The target was the phage terminase small subunit from Enterobacterales, possibly a single domain of it: MQLSPAQRHSARIEAERLLRQQQSLDTETSLHIQIVALEKDVAAAAAIESRAERMEFKRDVLLPRWMPTAQSWLEGDSVQQNPVFAWCVVWLFDTGQFDQALDWADVAIQRGQETHKR

The starting binder was an antibody Fv: VH: EVQLVQSGAEVKKPGESLKISCKGSGYTFTQYYIGWVRQMPGKGLEWMGDIFPGNGKITYSEKFKVQVTISADKSISTAYLQWSSLKASDTAMYYCARFEIGSGRYSPPALLYWGQGTLVTVSS VL: DIVMTQTPLSLSVTPGQPASISCRSSQSLLGRYGRTRLHWYLQKPGQSPQLLIYKASNRASGVPDRFSGSGSGTDFTLKISRVEAEDVGVYYCSQRRNGLTTFGQGTKVEIK

Computed backbone of the complex, before any changes:
């Protein structure tokens, strides 16, 4: 007896959720899965109304979470768009880490990366 | 100011375990790599591996990947180098160093900050 | 793995005379967009290593201008225009590529 279309969809969604949980400690996996998690984090930051609390969230939660992925891309020579790197550059500026932000912005310009406006 | 302070010298016997530490201060510990460098008596520098404490990503030199374990505890800003069973050939000075990668226009993308070293002596 | 080969392995220099150290990599270190992760370190007797030159030719903060670095691709040179007593120690080149760092064997510089 085959699962219904709705049951197959629910099983796929649950499988994707479990895979994401297994990979939560390793942000070097598929960029597609990382983009989904990144978009959730960007939305969470945008939902924080206090400017000070939003900056602290970027500094204390978002940068530690995403910096290793951004640094891995930076260490290579890829010119493909990488939204994790682009957001980390913005967050480095937003949190006052200007020397690192400027060094990374240099690389973004050299590789034709689009960065989000601050 | 950025400082890396390592644990003190160790005298051990073959077969014993050991965990040495490197405590970082004066910067955001989770945003920089900590690398480990071995120097055997009278010999040169050897890169052993590094860790990014933000998410615990570890890269080992192939030579060392089965000989040591690199780890970090970000709650106390400390990186570790660990042996489960020391050998006499593990007698060496061990350094930690902090680095980042980037264009290098504003900050060197190199091992700029070094710990003072931990001397490990393994003898019977 | 990229092998870094230094020559000479030892130098004995009269104070005030120049010194030159060569570092050769087994593969080109020329990255896309010109980034070269080739660095030079000095380890003075009894001390931790210290950064001298980064990205082949940039002096680290506080490093005297008698130190200069040059080269690209596979061949790199560190020069000391006038060696002083405080320059005694072991000089290492290093590279980083694909997440892996390697050092040269070191060049010991002594004063005659």
């Amino acid at each position: 007896m085959q699962l219904s279309p709705a049951q197959r969809h629910s099983a796929r969604i649950e499988a994707e959720r479990l895979l994401r949980q297994q990979q939560s400690l390793d942000t070097e996996t598929s960029l597609h899965i990382q983009i989904v998690a990144l978009e959730k984090d960007v939305a969470a930051a945008a939902a924080i109304e206090s400017r000070a609390e939003r900056m602290e969230f970027k500094r204390d939660v978002l940068l530690p979470r995403w910096m290793p992925t951004a640094q891995s891309w930076l260490e290579g020579d890829s010119v493909q768009q990488n939204p994790v790197f682009a957001w980390c550059v913005v967050w480095l500026f937003d949190t006052g880490q200007f020397d690192q932000a400027l060094d990374w912005a240099d690389v973004a310009i050299q590789r034709g990366q689009e960065t989000h406006k601050r | 100011e950025v400082q890396l302070v390592q644990s003190g010298a160790e005298v051990k016997k073959p077969g014993e375990s050991l965990k040495i530490s490197c405590k970082g201060s004066g910067y955001t510990f989770t945003q920089y790599y900590i690398g480990w460098v071995r120097q055997m008596p009278g010999k040169g520098l050897e890169w052993m591996g590094d860790i990014f404490p933000g998410n615990g990503k570890i890269t080992y030199s192939e030579k060392f990947k089965v000989q040591v374990t690199i780890s970090a505890d970000k709650s106390i800003s400390t990186a570790y180098l660990q042996w489960s069973s020391l050998k006499a050939s593990d007698t060496a000075m061990y350094y930690c160093a902090r680095f980042e990668i980037g264009s290098g226009r504003y900050s060197p993308p190199a091992l700029l900050y070094w710990g003072q070293g931990t001397l490990v002596t393994v003898s019977s | 793995d990229i092998v870094m080969t230094q020559t000479p392995l030892s130098l004995s220099v009269t104070p005030g005379q120049p010194a030159s150290i060569s570092c050769r990599s087994s593969q080109s270190l020329l990255g896309r967009y010109g980034r070269t992760r080739l660095h030079w370190y000095l380890q003075k007797p009894g001390q931790s290593p210290q950064l001298l030159i980064y990205k082949a030719s940039n002096r680290a903060s506080g490093v005297p201008d008698r130190f200069s670095g040059s080269g690209s691709g596979t061949d790199f040179t560190l020069k000391i225009s006038r060696v002083e007593a405080e320059d005694v120690g072991v000089y290492y080149c290093s590279q980083r590529r694909n997440g892996l760092t390697t050092f040269g064997q070191g060049t010991k510089v002594e004063i005659k």

The site combined helical residues, including P64, P68, Q71 and W104, with the acidic E75, D77 and D103. The VH loops reached from P64 to D106, while VL met E75, D77 and R111. Binder residues are marked VH or VL, unmarked residues belong to the target, and numbering is sequential along each chain. All structures and binding outcomes were computed predictions, not measurements. Each variant was built on the best design so far, called the template, and compared with it.

## Variant 1: VL R96H

VL R96, in CDR-L3, lay against E75 and formed a salt bridge with it. Histidine left the Fv a weaker predicted binder. The variant could not be placed reliably, but a shorter, mostly neutral side chain probably could not sustain the charge pairing.

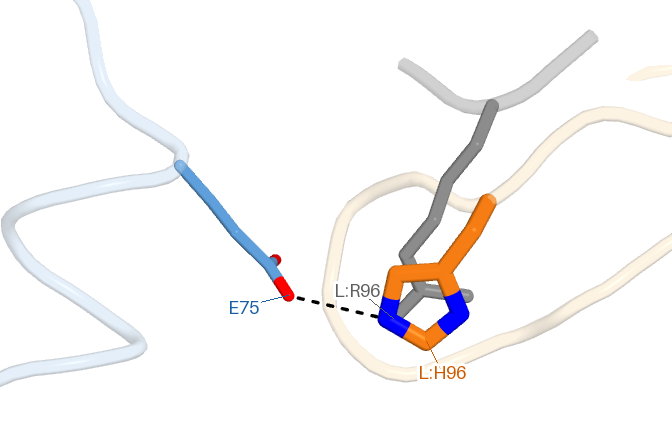
VL R96H beside E75, with the old side chain gray, the new one orange and target residues blue. In every panel, a dashed line is a polar contact in that particular model; the description keeps to bonds found in a majority of the models.

## Variant 2: VH G104H

VH G104, in CDR-H3, only grazed D103. With histidine, predicted affinity came out behind that of the template. No dependable pose emerged, though the loop may have needed glycine's small size or backbone freedom.

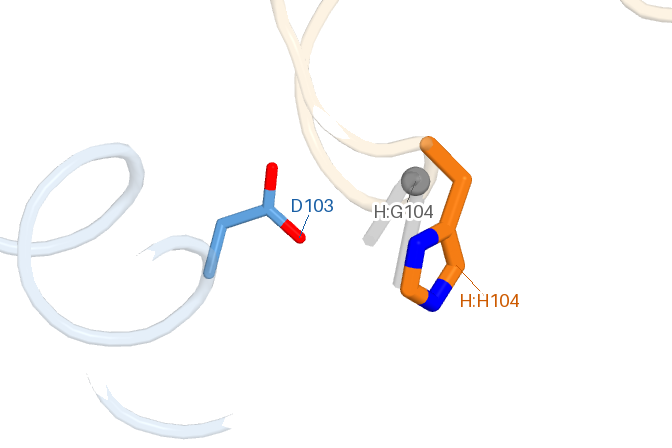
VH G104H near target residue D103.

## Variant 3: VH Q31M

VH Q31, in CDR-H1, formed a hydrogen bond to Q97. Following the substitution, modelled affinity increased, and the variant became the template. Methionine gave up that bond but rested against both L63 and Q97, suggesting that nonpolar packing was worth more here than the polar contact.

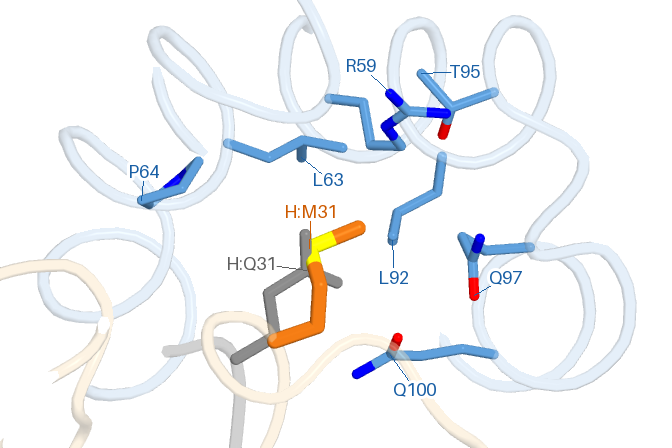
VH Q31M among target residues including L63, P64 and Q97.

## Variant 4: VH M31K + VH S103I + VH R105K + VH Y106K

VH M31 touched L63 and Q97. In CDR-H3, VH S103 hydrogen-bonded to D103 and D106, VH R105 made a salt bridge with D106, and VH Y106 lay across D99, L102 and D103.

The predicted effect was strongly unfavorable, and no reliable complex was obtained. Lost packing and hydrogen bonds were plausible causes, but no single substitution could be blamed.

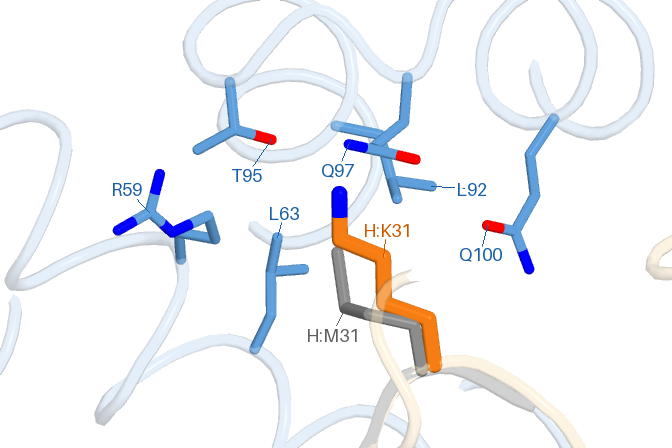
VH M31K laid onto the template's pose, near L63, L92 and Q97.

## Variant 5: VH E100D + VH I101M + VH S103I + VH Y106E

VH E100 sat near the like charge of D103, while VH I101 contacted Q71, L74 and E75 and bonded through its backbone to W104. VH S103 and VH Y106 engaged the surface around D103.

Predicted binding deteriorated sharply, and the pose was uncertain. Removing the serine hydroxyl and adding a carboxylate beside an acidic patch may both have contributed.

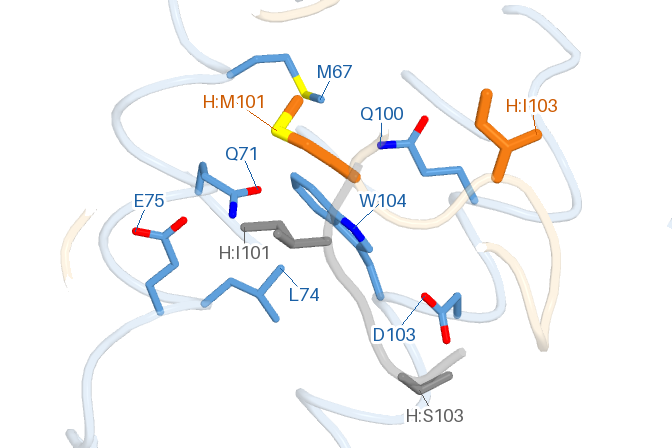
VH I101M + VH S103I, with target residues including Q71, D103 and W104.

## Variant 6: VH K57I

VH K57, in CDR-H2, leaned on P68. The isoleucine variant was predicted to bind more weakly than the template. It kept the P68 contact, while VL R35 gained bonds to G76 and D77 and VH G104 lost its backbone hydrogen bond to D103. These mixed changes offered no clear explanation.

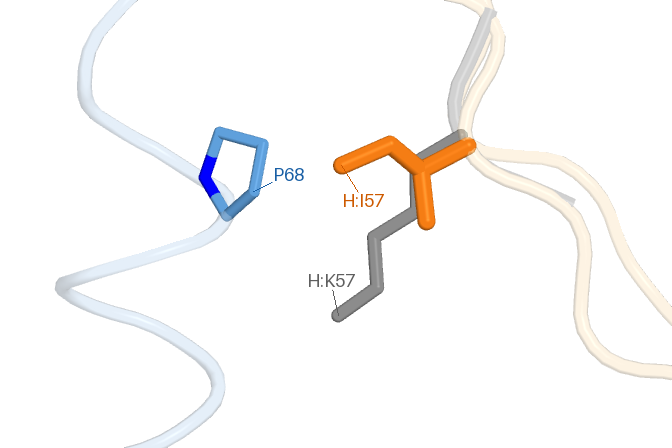
VH K57I beside P68, with the template laid onto the new pose.

## Variant 7: VH Y33T + VH S103V + VH Y106H + VL R32N

Hydrogen bonds joined VH Y33 to Q71, VH S103 to D103 and D106, and VL R32 to the D77 backbone. VH Y106 covered D99, L102 and D103.

Together the substitutions made a weaker predicted binder. Histidine and asparagine largely preserved the old contacts, but threonine scarcely reached Q71, and valine met D106 and V107 without hydrogen bonding. Neighboring backbone bonds to D103 also disappeared, so a thinner polar network was a possible cause.

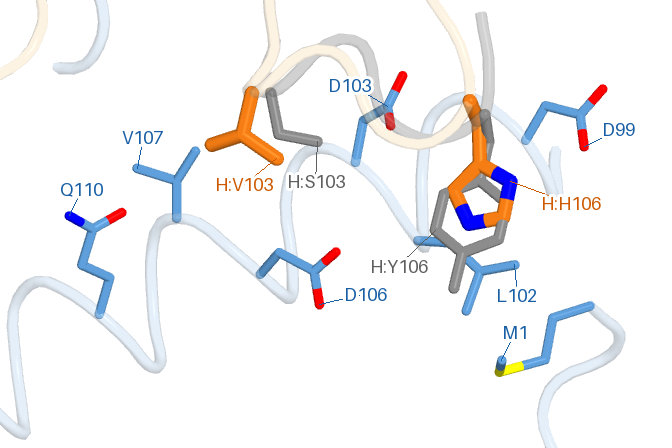
VH Y106H + VH S103V, with target residues including L102, D103, D106 and V107.

## Variant 8: VL R96S

In the template, VL R96 still paired with E75. With serine, computed affinity fell far behind, and the model gave no trustworthy placement. Taken with the histidine result, this suggested that E75 called for arginine's reach and positive charge.

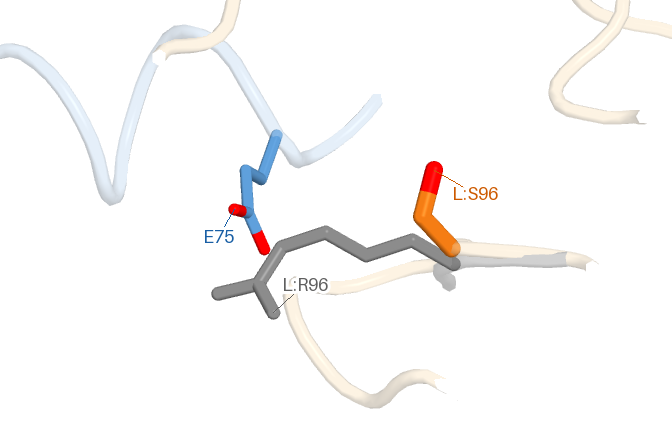
VL R96S laid onto the template's pose, beside E75.

## Variant 9: VH G54F

VH G54, in CDR-H2, made only glancing contact with P64. Predicted affinity rose with phenylalanine, which joined VH M31 in the new template.

The ring settled against P64 and R65, VH M31 reached M67, and VH I101 gained M67 and Q100. The added packing apparently outweighed the lost contacts of VH Y33 with Q71 and VH N55 with P68.

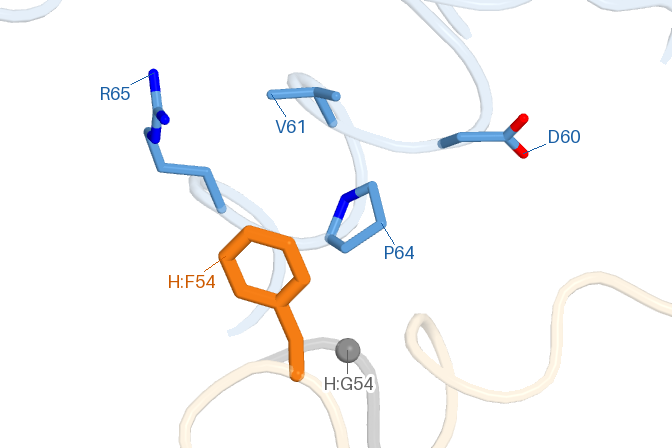
VH G54F with D60, V61, P64 and R65.

## Variant 10: VH G102P

VH G102, in CDR-H3, brushed Q100, D103 and W104. Proline was unfavorable for modelled binding. It fitted against Q71, L74 and E75 and took over the backbone bond to W104 from VH I101, but VH S103 lost hydrogen bonds to D103. The stiffer loop may have sacrificed more than it gained in this setting.

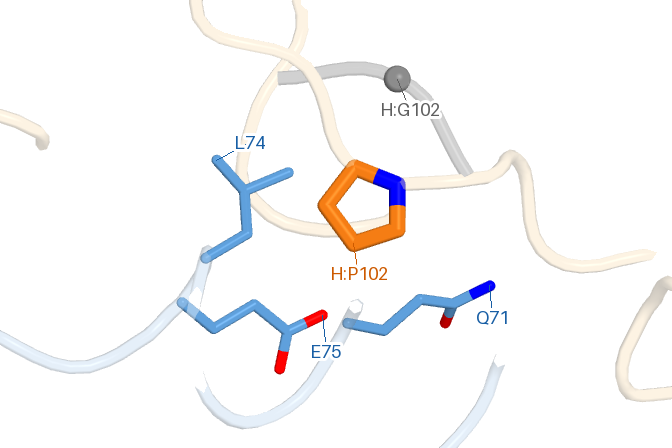
VH G102P near Q71, L74 and E75, with the template laid onto the new pose.

## Variant 11: VH K57E

VH K57 had no persistent target contact in this template. With glutamate, predicted binding deteriorated. The new residue likewise found no steady partner, while VH S103 gained contact with L74 and VL R35 lost a bond to the E75 backbone. Local contacts did not account for the result.

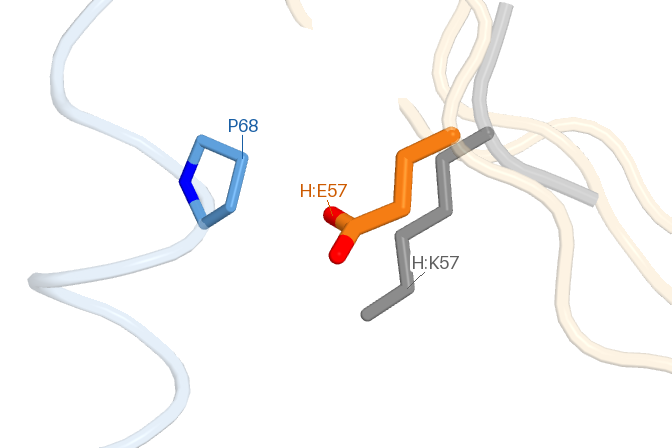
VH K57E near target residue P68.

## Variant 12: VH M31Q

VH M31 now nestled against L63, P64 and M67. With glutamine restored, the Fv was predicted to bind far more weakly. Glutamine touched L63 and M67 and regained the Q97 hydrogen bond, but the P64 contact went, as did backbone bonds from VH S103 and VH R105 to D103. As in variant 3, this largely nonpolar patch seemed to prefer a thioether to an amide.

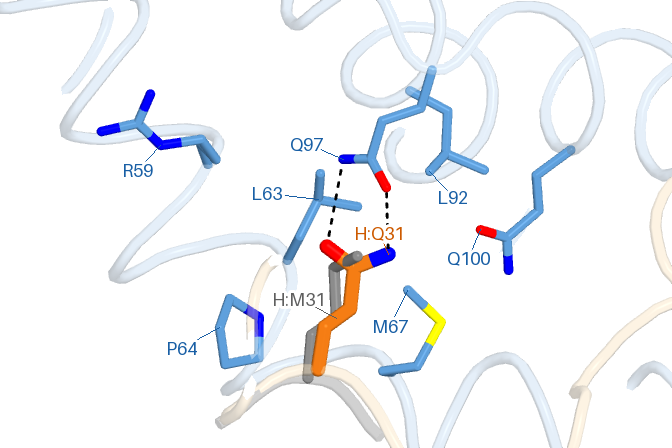
VH M31Q among target residues including L63, P64, M67 and Q97.

## Variant 13: VH F54G + VH K57E + VH I101M + VH G102P

VH F54 rested on P64 and R65, and VH K57 lacked a steady partner. VH I101 contacted M67, Q71 and Q100 and bonded to W104, while VH G102 skimmed the surface.

Predicted affinity came out ahead, and all four substitutions entered the template. The pose shifted. VH M101 lay against Q71, Q100 and W104, and VH P102 met Q71, L74 and E75 while its backbone bonded to W104. VH G54 hardly touched P64, but VH E57 reached P68, and VH N55 engaged R65 and P68. Hydrogen bonds to D103 were lost.

Glycine at VH 54, glutamate at VH 57 and proline at VH 102 had each ranked lower in single comparisons. The substitutions therefore probably depended on one another in the shifted pose, and none could take the credit alone.

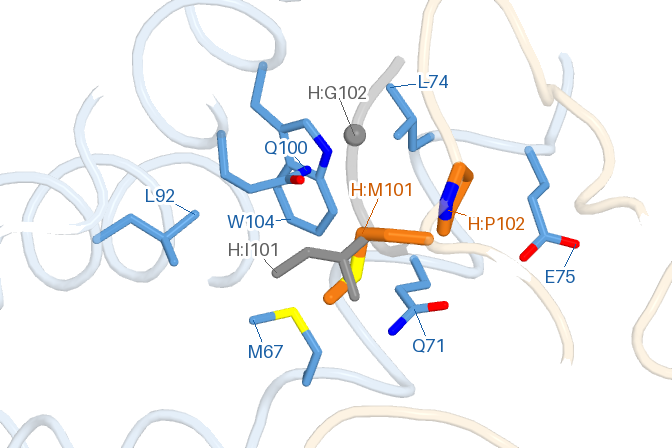
VH I101M + VH G102P, with target residues including Q71, L74, E75, Q100 and W104.

## Variant 14: VL R37Y

VL R37, in CDR-L1, hydrogen-bonded to the E75 backbone and formed a salt bridge with D77. Expected affinity decreased with tyrosine, which kept the hydrogen bond but not the bridge. VL R97 paired with D77 instead, apparently without making up the loss.

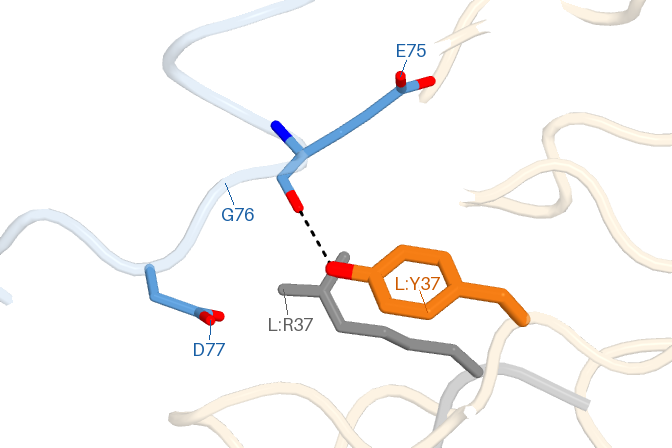
VL R37Y with E75, G76 and D77.

## The resulting design

Variant 13 was the best overall, with predicted binding far better than that of the start. It carried VH Q31M + VH K57E + VH I101M + VH G102P: VH: EVQLVQSGAEVKKPGESLKISCKGSGYTFTMYYIGWVRQMPGKGLEWMGDIFPGNGEITYSEKFKVQVTISADKSISTAYLQWSSLKASDTAMYYCARFEMPSGRYSPPALLYWGQGTLVTVSS VL: DIVMTQTPLSLSVTPGQPASISCRSSQSLLGRYGRTRLHWYLQKPGQSPQLLIYKASNRASGVPDRFSGSGSGTDFTLKISRVEAEDVGVYYCSQRRNGLTTFGQGTKVEIK

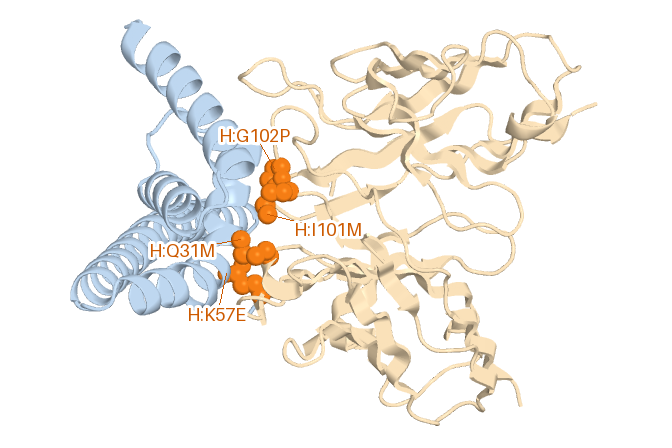
The final complex, with the target pale blue, the binder pale orange and side chains that differ from the start as orange spheres.

The predictions favored nonpolar packing by VH on the helices. Methionine at VH 31 covered L63, P64 and M67, with the aromatic VH F52 alongside. Methionine at VH 101 and proline at VH 102 occupied the surface around Q71 and W104, although their advantage appeared only together with VH G54 and VH E57.

From VL, the predictions favored long, positive side chains facing the acidic E75 and D77. Arginine was preferred at VL 37, and also at VL 96, though that position was tested only before the pose shifted. They argued against replacing those arginines, placing glutamine at VH 31 or histidine at VH 104, and giving up the CDR-H3 hydrogen bonds around D103 without enough new packing elsewhere.